Minibinder design review: an N-acetyltransferase domain-containing protein

Target sequence: MKIRQARLEDLDRIVELEFENFSVEEAIPPSVFEAHLREIQTSFLVAEKEGRIMGYIEGPVGLHRHLQDQSFTEEIKDYSHEPGGYISVTCLSIAKEAQGLGLGQKLLTALKEVALEDERDGINLTCHDYLIAYYEKHGFVNEGQSQSTFAGETWYDMVWEMKK

Starting binder, 87 residues: MSALEEFIEKHKKLKKLLIEAKERGASEKELKKHLLKMFEDMLEALAKISDKEERRRVPDLFFEFQDLYFKLLGKKKFYGFRFSINN

The site had two parts. The binder's second and third helices lay against target Phe19 and the stretch from Val24 to Pro30, while its C-terminal tail reached toward Phe72 and paired with the target strand at Leu92. All structures and binding outcomes here were computed, not measured. Each variant was compared with its parent, the best design up to that point. Mutations always refer to the binder.

1. L31M/E53K/Q66R. Binder Leu31 and Glu53 had no stable target contacts, and Gln66 hydrogen-bonded to the backbone of target Val24 and Ala27. Once these mutations were made, the predicted interaction was strengthened, and this variant became the parent. Met31 and Lys53 stayed off the interface. Arg66 kept the glutamine's bonds, added one to the backbone of target Glu25 and lay against that residue, whose salt bridge passed from binder Lys32 to Lys75. Arginine's reach and hydrogen-bond donors plausibly suited this acidic loop, though the variant did not separate the mutations.

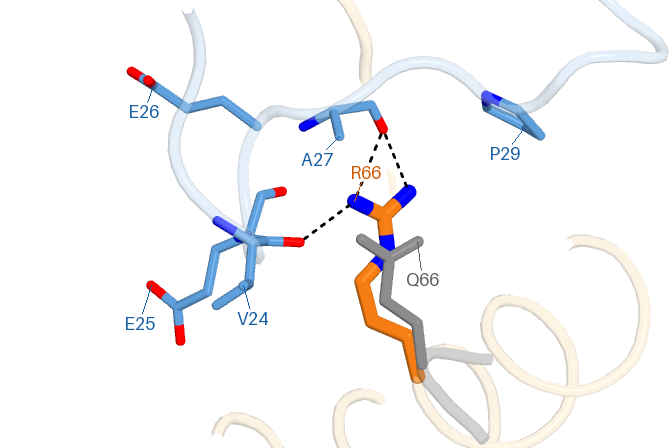
Q66R beside target Val24, Glu25, Glu26, Ala27 and Pro29, with the old side chain gray, the new one orange and target residues blue. Dashes in these pictures mark polar contacts in a single prediction; the text follows the consensus of the predictions, so the two can differ.

2. F78M/G80S/S84M. Binder Phe78 rested on target Ala151, and Gly80 grazed Phe72, Thr90 and Phe150. Ser84 touched target Asn21 and Ser93 and hydrogen-bonded to the backbone of Leu92 and Ile94. The change hurt predicted binding. Met78 still met Ala151 and Ser80 reached Trp155, but Met84 only brushed its neighbors and lost the hydrogen bonds. A bulky residue may have disturbed the strand pairing, although the other mutations could have contributed.

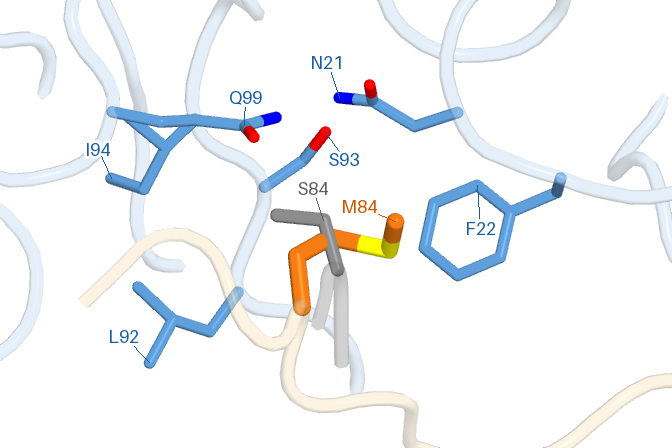
S84M among target Asn21, Phe22, Leu92, Ser93, Ile94 and Gln99.

3. R57K. Binder Arg57 had no lasting contact with the target. Following the mutation, the target was expected to be bound about as well as by the parent. Lys57 made no contact either, and keeping the charge at a position outside the interface presumably changed little.

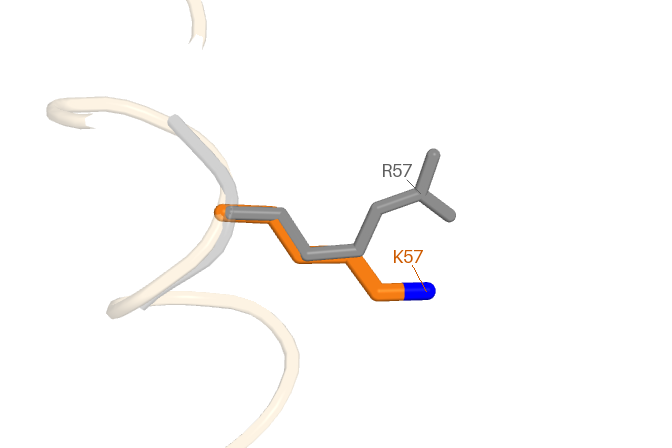
R57K, with no target residue near enough to draw.

4. F63Y. Binder Phe63 sat against target Phe19, Ala27, Ile28, Pro29 and Pro30. With tyrosine there, the modelled interaction was severely undermined. Tyr63 kept those neighbors and added a hydrogen bond to the Ile28 backbone, while binder Ser84 lost its bond to target Ile94. The contacts did not explain so large a loss. Burying a hydroxyl in this snug, mostly nonpolar patch may have cost more than the new bond returned.

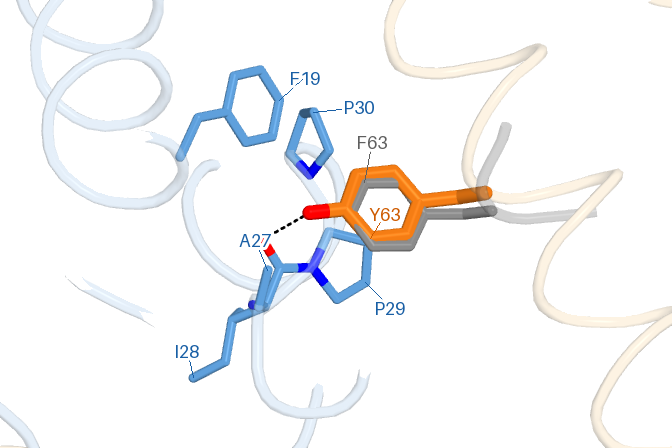
F63Y against target Phe19, Ala27, Ile28, Pro29 and Pro30.

5. I19K. Binder Ile19, in the first helix, did not engage the target. The change was roughly neutral for predicted binding. Lys19 also stayed clear, which probably explained why its charge was tolerated. Binder Tyr79 lost its contact with target Pro29 at no evident cost.

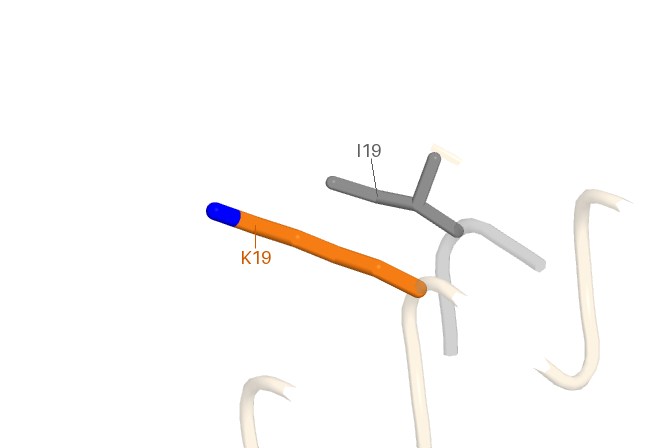
I19K, with no target residue within drawing range.

6. P59A. Binder Pro59, in the third helix, touched target Phe19 and Pro30. Following P59A, the target was predicted to be bound better, and the variant became the parent. Ala59 retained only Phe19, but binder Leu46 now met Phe19 too, and Lys52 and Arg55 settled against target Asp12. Proline lacks the backbone NH that helices use for hydrogen bonding, so alanine may have let this helix seat more comfortably.

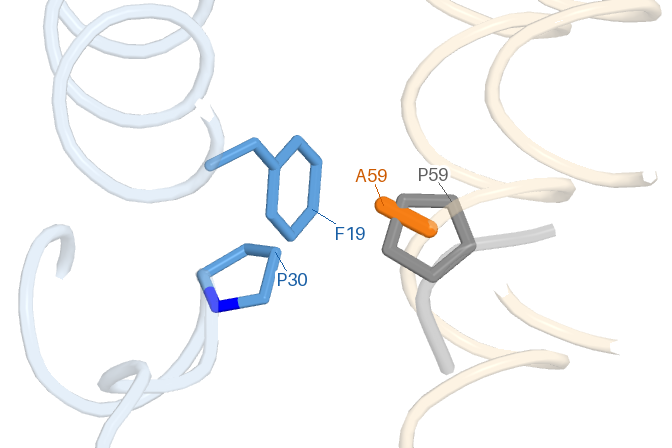
P59A beside target Phe19 and Pro30.

7. I19K/L36E/A47K. Of the original binder residues, only Leu36 touched the target, at Val24. With these mutations in place, the computed interaction was essentially preserved. Glu36 only skimmed Val24, and neither lysine reached the target. Binder Arg82 also lost a hydrogen bond to the backbone of target Glu26. Both weakened contacts appeared to be peripheral.

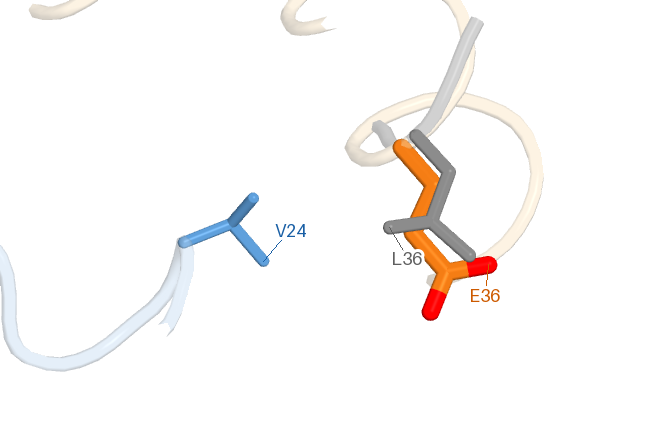
L36E beside target Val24.

8. A47K. Binder Ala47, in the second helix, had no persistent target contact. The change was about neutral for modelled binding. Lys47 found no partner, so the target's acidic residues apparently offered nothing to a positive charge placed here.

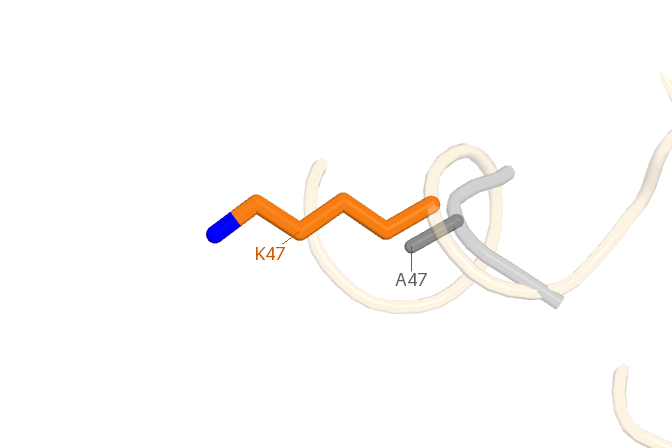
A47K, with no target residue close enough to show.

9. R55L/Y69P/R82V. Binder Arg55 formed salt bridges with target Asp12 and Glu16, and Tyr69 hydrogen-bonded to Glu25. Arg82 formed a salt bridge with target Glu18, lay against Phe22, Ile28 and Cys91, and bonded to the Glu26 backbone, while its main chain paired with Thr90 and Leu92. Following these mutations, the target was expected to be bound far worse than by the parent. The binder could not be placed reliably, leaving new contacts unknown. Losing the salt bridges or putting proline in a helix could each have been responsible.

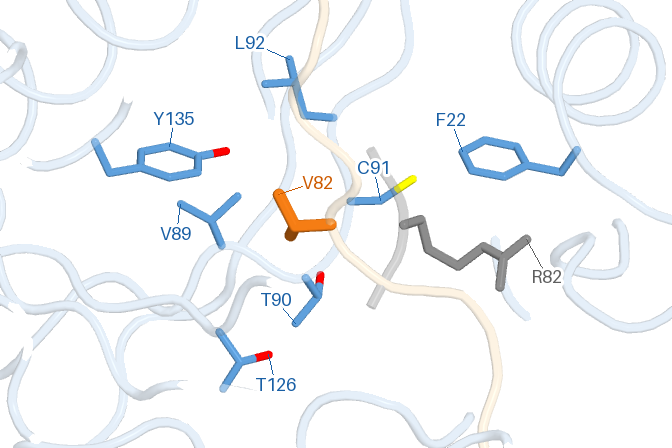
R82V with target Phe22, Val89, Thr90, Cys91, Leu92, Thr126 and Tyr135.

10. R55Y/F81Y/R82K. Binder Arg55 and Arg82 held the contacts just described, and Phe81 lay against target Phe72 and Thr126. Once the mutations were made, the predicted interaction was greatly weakened. Again no trustworthy arrangement emerged. Lysine kept the charge at 82 but lacked arginine's flat, hydrogen-bonding guanidinium group; the lost charge at 55 or added hydroxyl at 81 might equally have mattered.

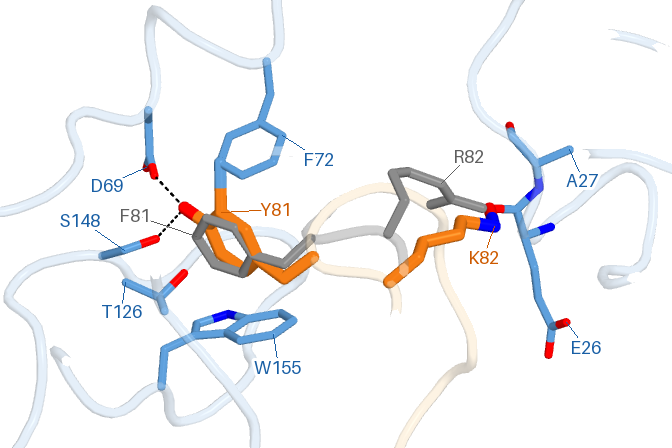
F81Y and R82K with target Glu26, Ala27, Asp69, Phe72, Thr126, Ser148 and Trp155.

11. L36E. Binder Leu36, which touched target Val24, was now mutated alone. The change left predicted binding about the same. Glu36 again made only glancing contact, supporting the view that this position lay at the tolerant rim of the hydrophobic patch.

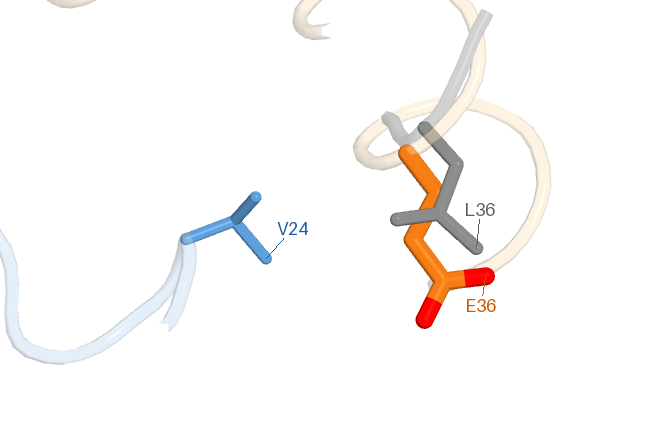
L36E on its own, next to target Val24.

12. D60G/R82K/N86Y. Binder Asp60 brushed target Pro30, Arg82 held its network around Glu18 and Leu92, and Asn86 touched Gln99. Following the mutations, the target was predicted to be bound much more weakly. Gly60 lost contact, and Tyr86 moved to target Leu131. Lys82 lay against Trp155, without the salt bridge or strand pairing, and binder Arg55 let go of Asp12. The tail seemed to have shifted. Replacing Arg82 was common to variants 9, 10 and 12, making it the leading suspect, but it was never tested alone.

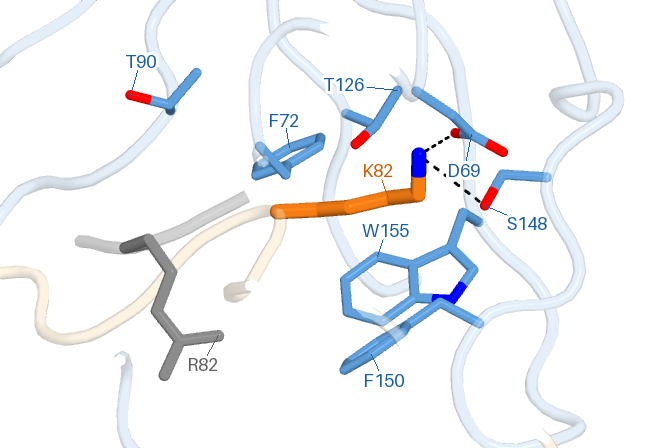
R82K, with the old binder overlaid on the new pose, near target Asp69, Phe72, Thr90, Thr126, Ser148, Phe150 and Trp155.

13. R66Q. Binder Arg66 lay against target Glu25 and hydrogen-bonded to the backbone of Val24, Glu25 and Ala27. With the starting glutamine restored, the computed interaction was sharply undermined. Gln66 kept the bonds to Val24 and Ala27 but lost Glu25, and a regained salt bridge from binder Lys32 to Glu25 did not compensate. This isolated the value of Arg66 and suggested that it drove the gain in variant 1.

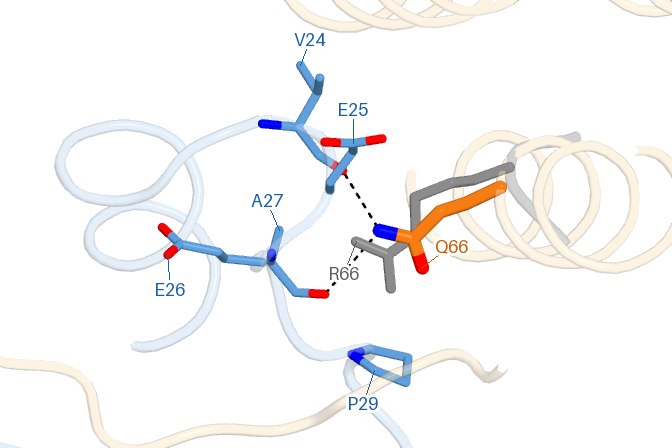
R66Q beside target Val24, Glu25, Glu26, Ala27 and Pro29.

14. K75Q. Binder Lys75 formed a salt bridge with target Glu25. The change was close to neutral for predicted binding. Gln75 made no stable contact, but binder Lys32 took over the bridge, suggesting that either lysine could serve.

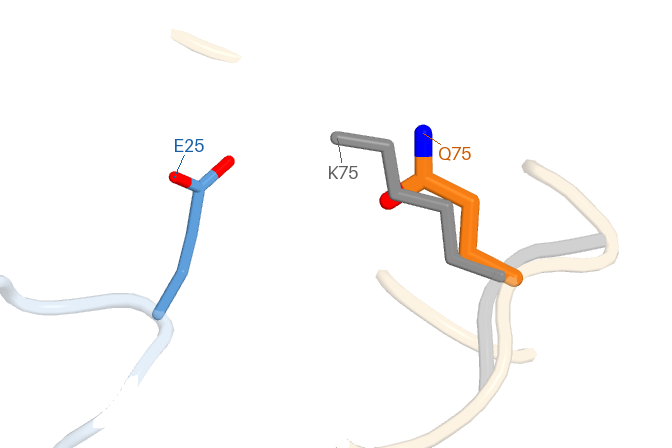
K75Q near target Glu25.

15. R66N. Binder Arg66 gripped the target backbone at Val24, Glu25 and Ala27. Following R66N, the target was expected to be bound far worse than by the parent. Asn66 bonded only to Val24, and binder Tyr69 and Lys75 lost their polar contacts with Glu25, although Lys32 and Lys77 picked up bonds to the loop. Like glutamine, asparagine probably lacked the reach and charge to replace arginine.

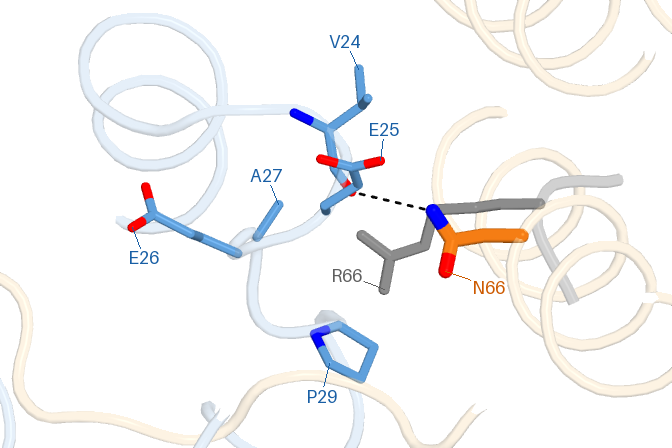
R66N beside target Val24, Glu25, Glu26, Ala27 and Pro29.

The best design was variant 6, carrying L31M/E53K/P59A/Q66R. It was predicted to bind far better than the starting binder, with a confidently modelled interface.

Final sequence: MSALEEFIEKHKKLKKLLIEAKERGASEKEMKKHLLKMFEDMLEALAKISDKKERRRVADLFFEFRDLYFKLLGKKKFYGFRFSINN

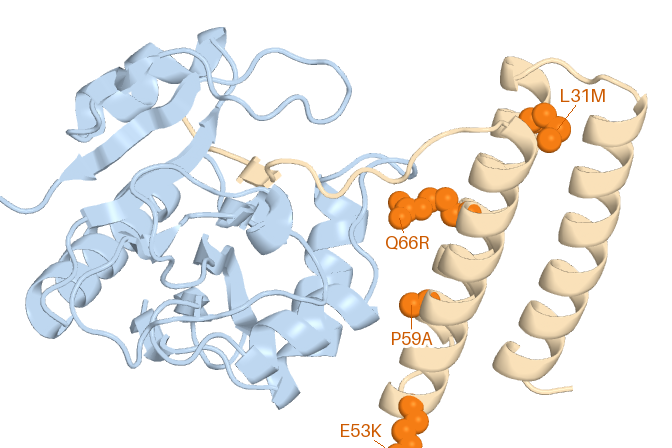
The final complex, with the target pale blue, the binder pale orange and side chains that differ from the start as orange spheres.

On the helical face, the predictions favored arginine at binder position 66 to grip the backbone of the target's Val24–Ala27 loop, phenylalanine at 63 against target Phe19 and Ala27–Pro30, and alanine over proline at 59. Binder Phe39, Met42 and Leu46 completed the nonpolar cover of Phe19, though they were never varied. Tyrosine at 63 and neutral amides at 66 were the clearest substitutions to avoid.

Less directly, since the evidence came from combined mutations, the predictions favored keeping binder Arg82 against target Glu18, a small polar residue at 84 where the tail paired with Leu92, and Arg55 facing Asp12 and Glu16. Binder positions 19, 36, 47, 57 and 75 tolerated the substitutions tried, but none improved predicted binding.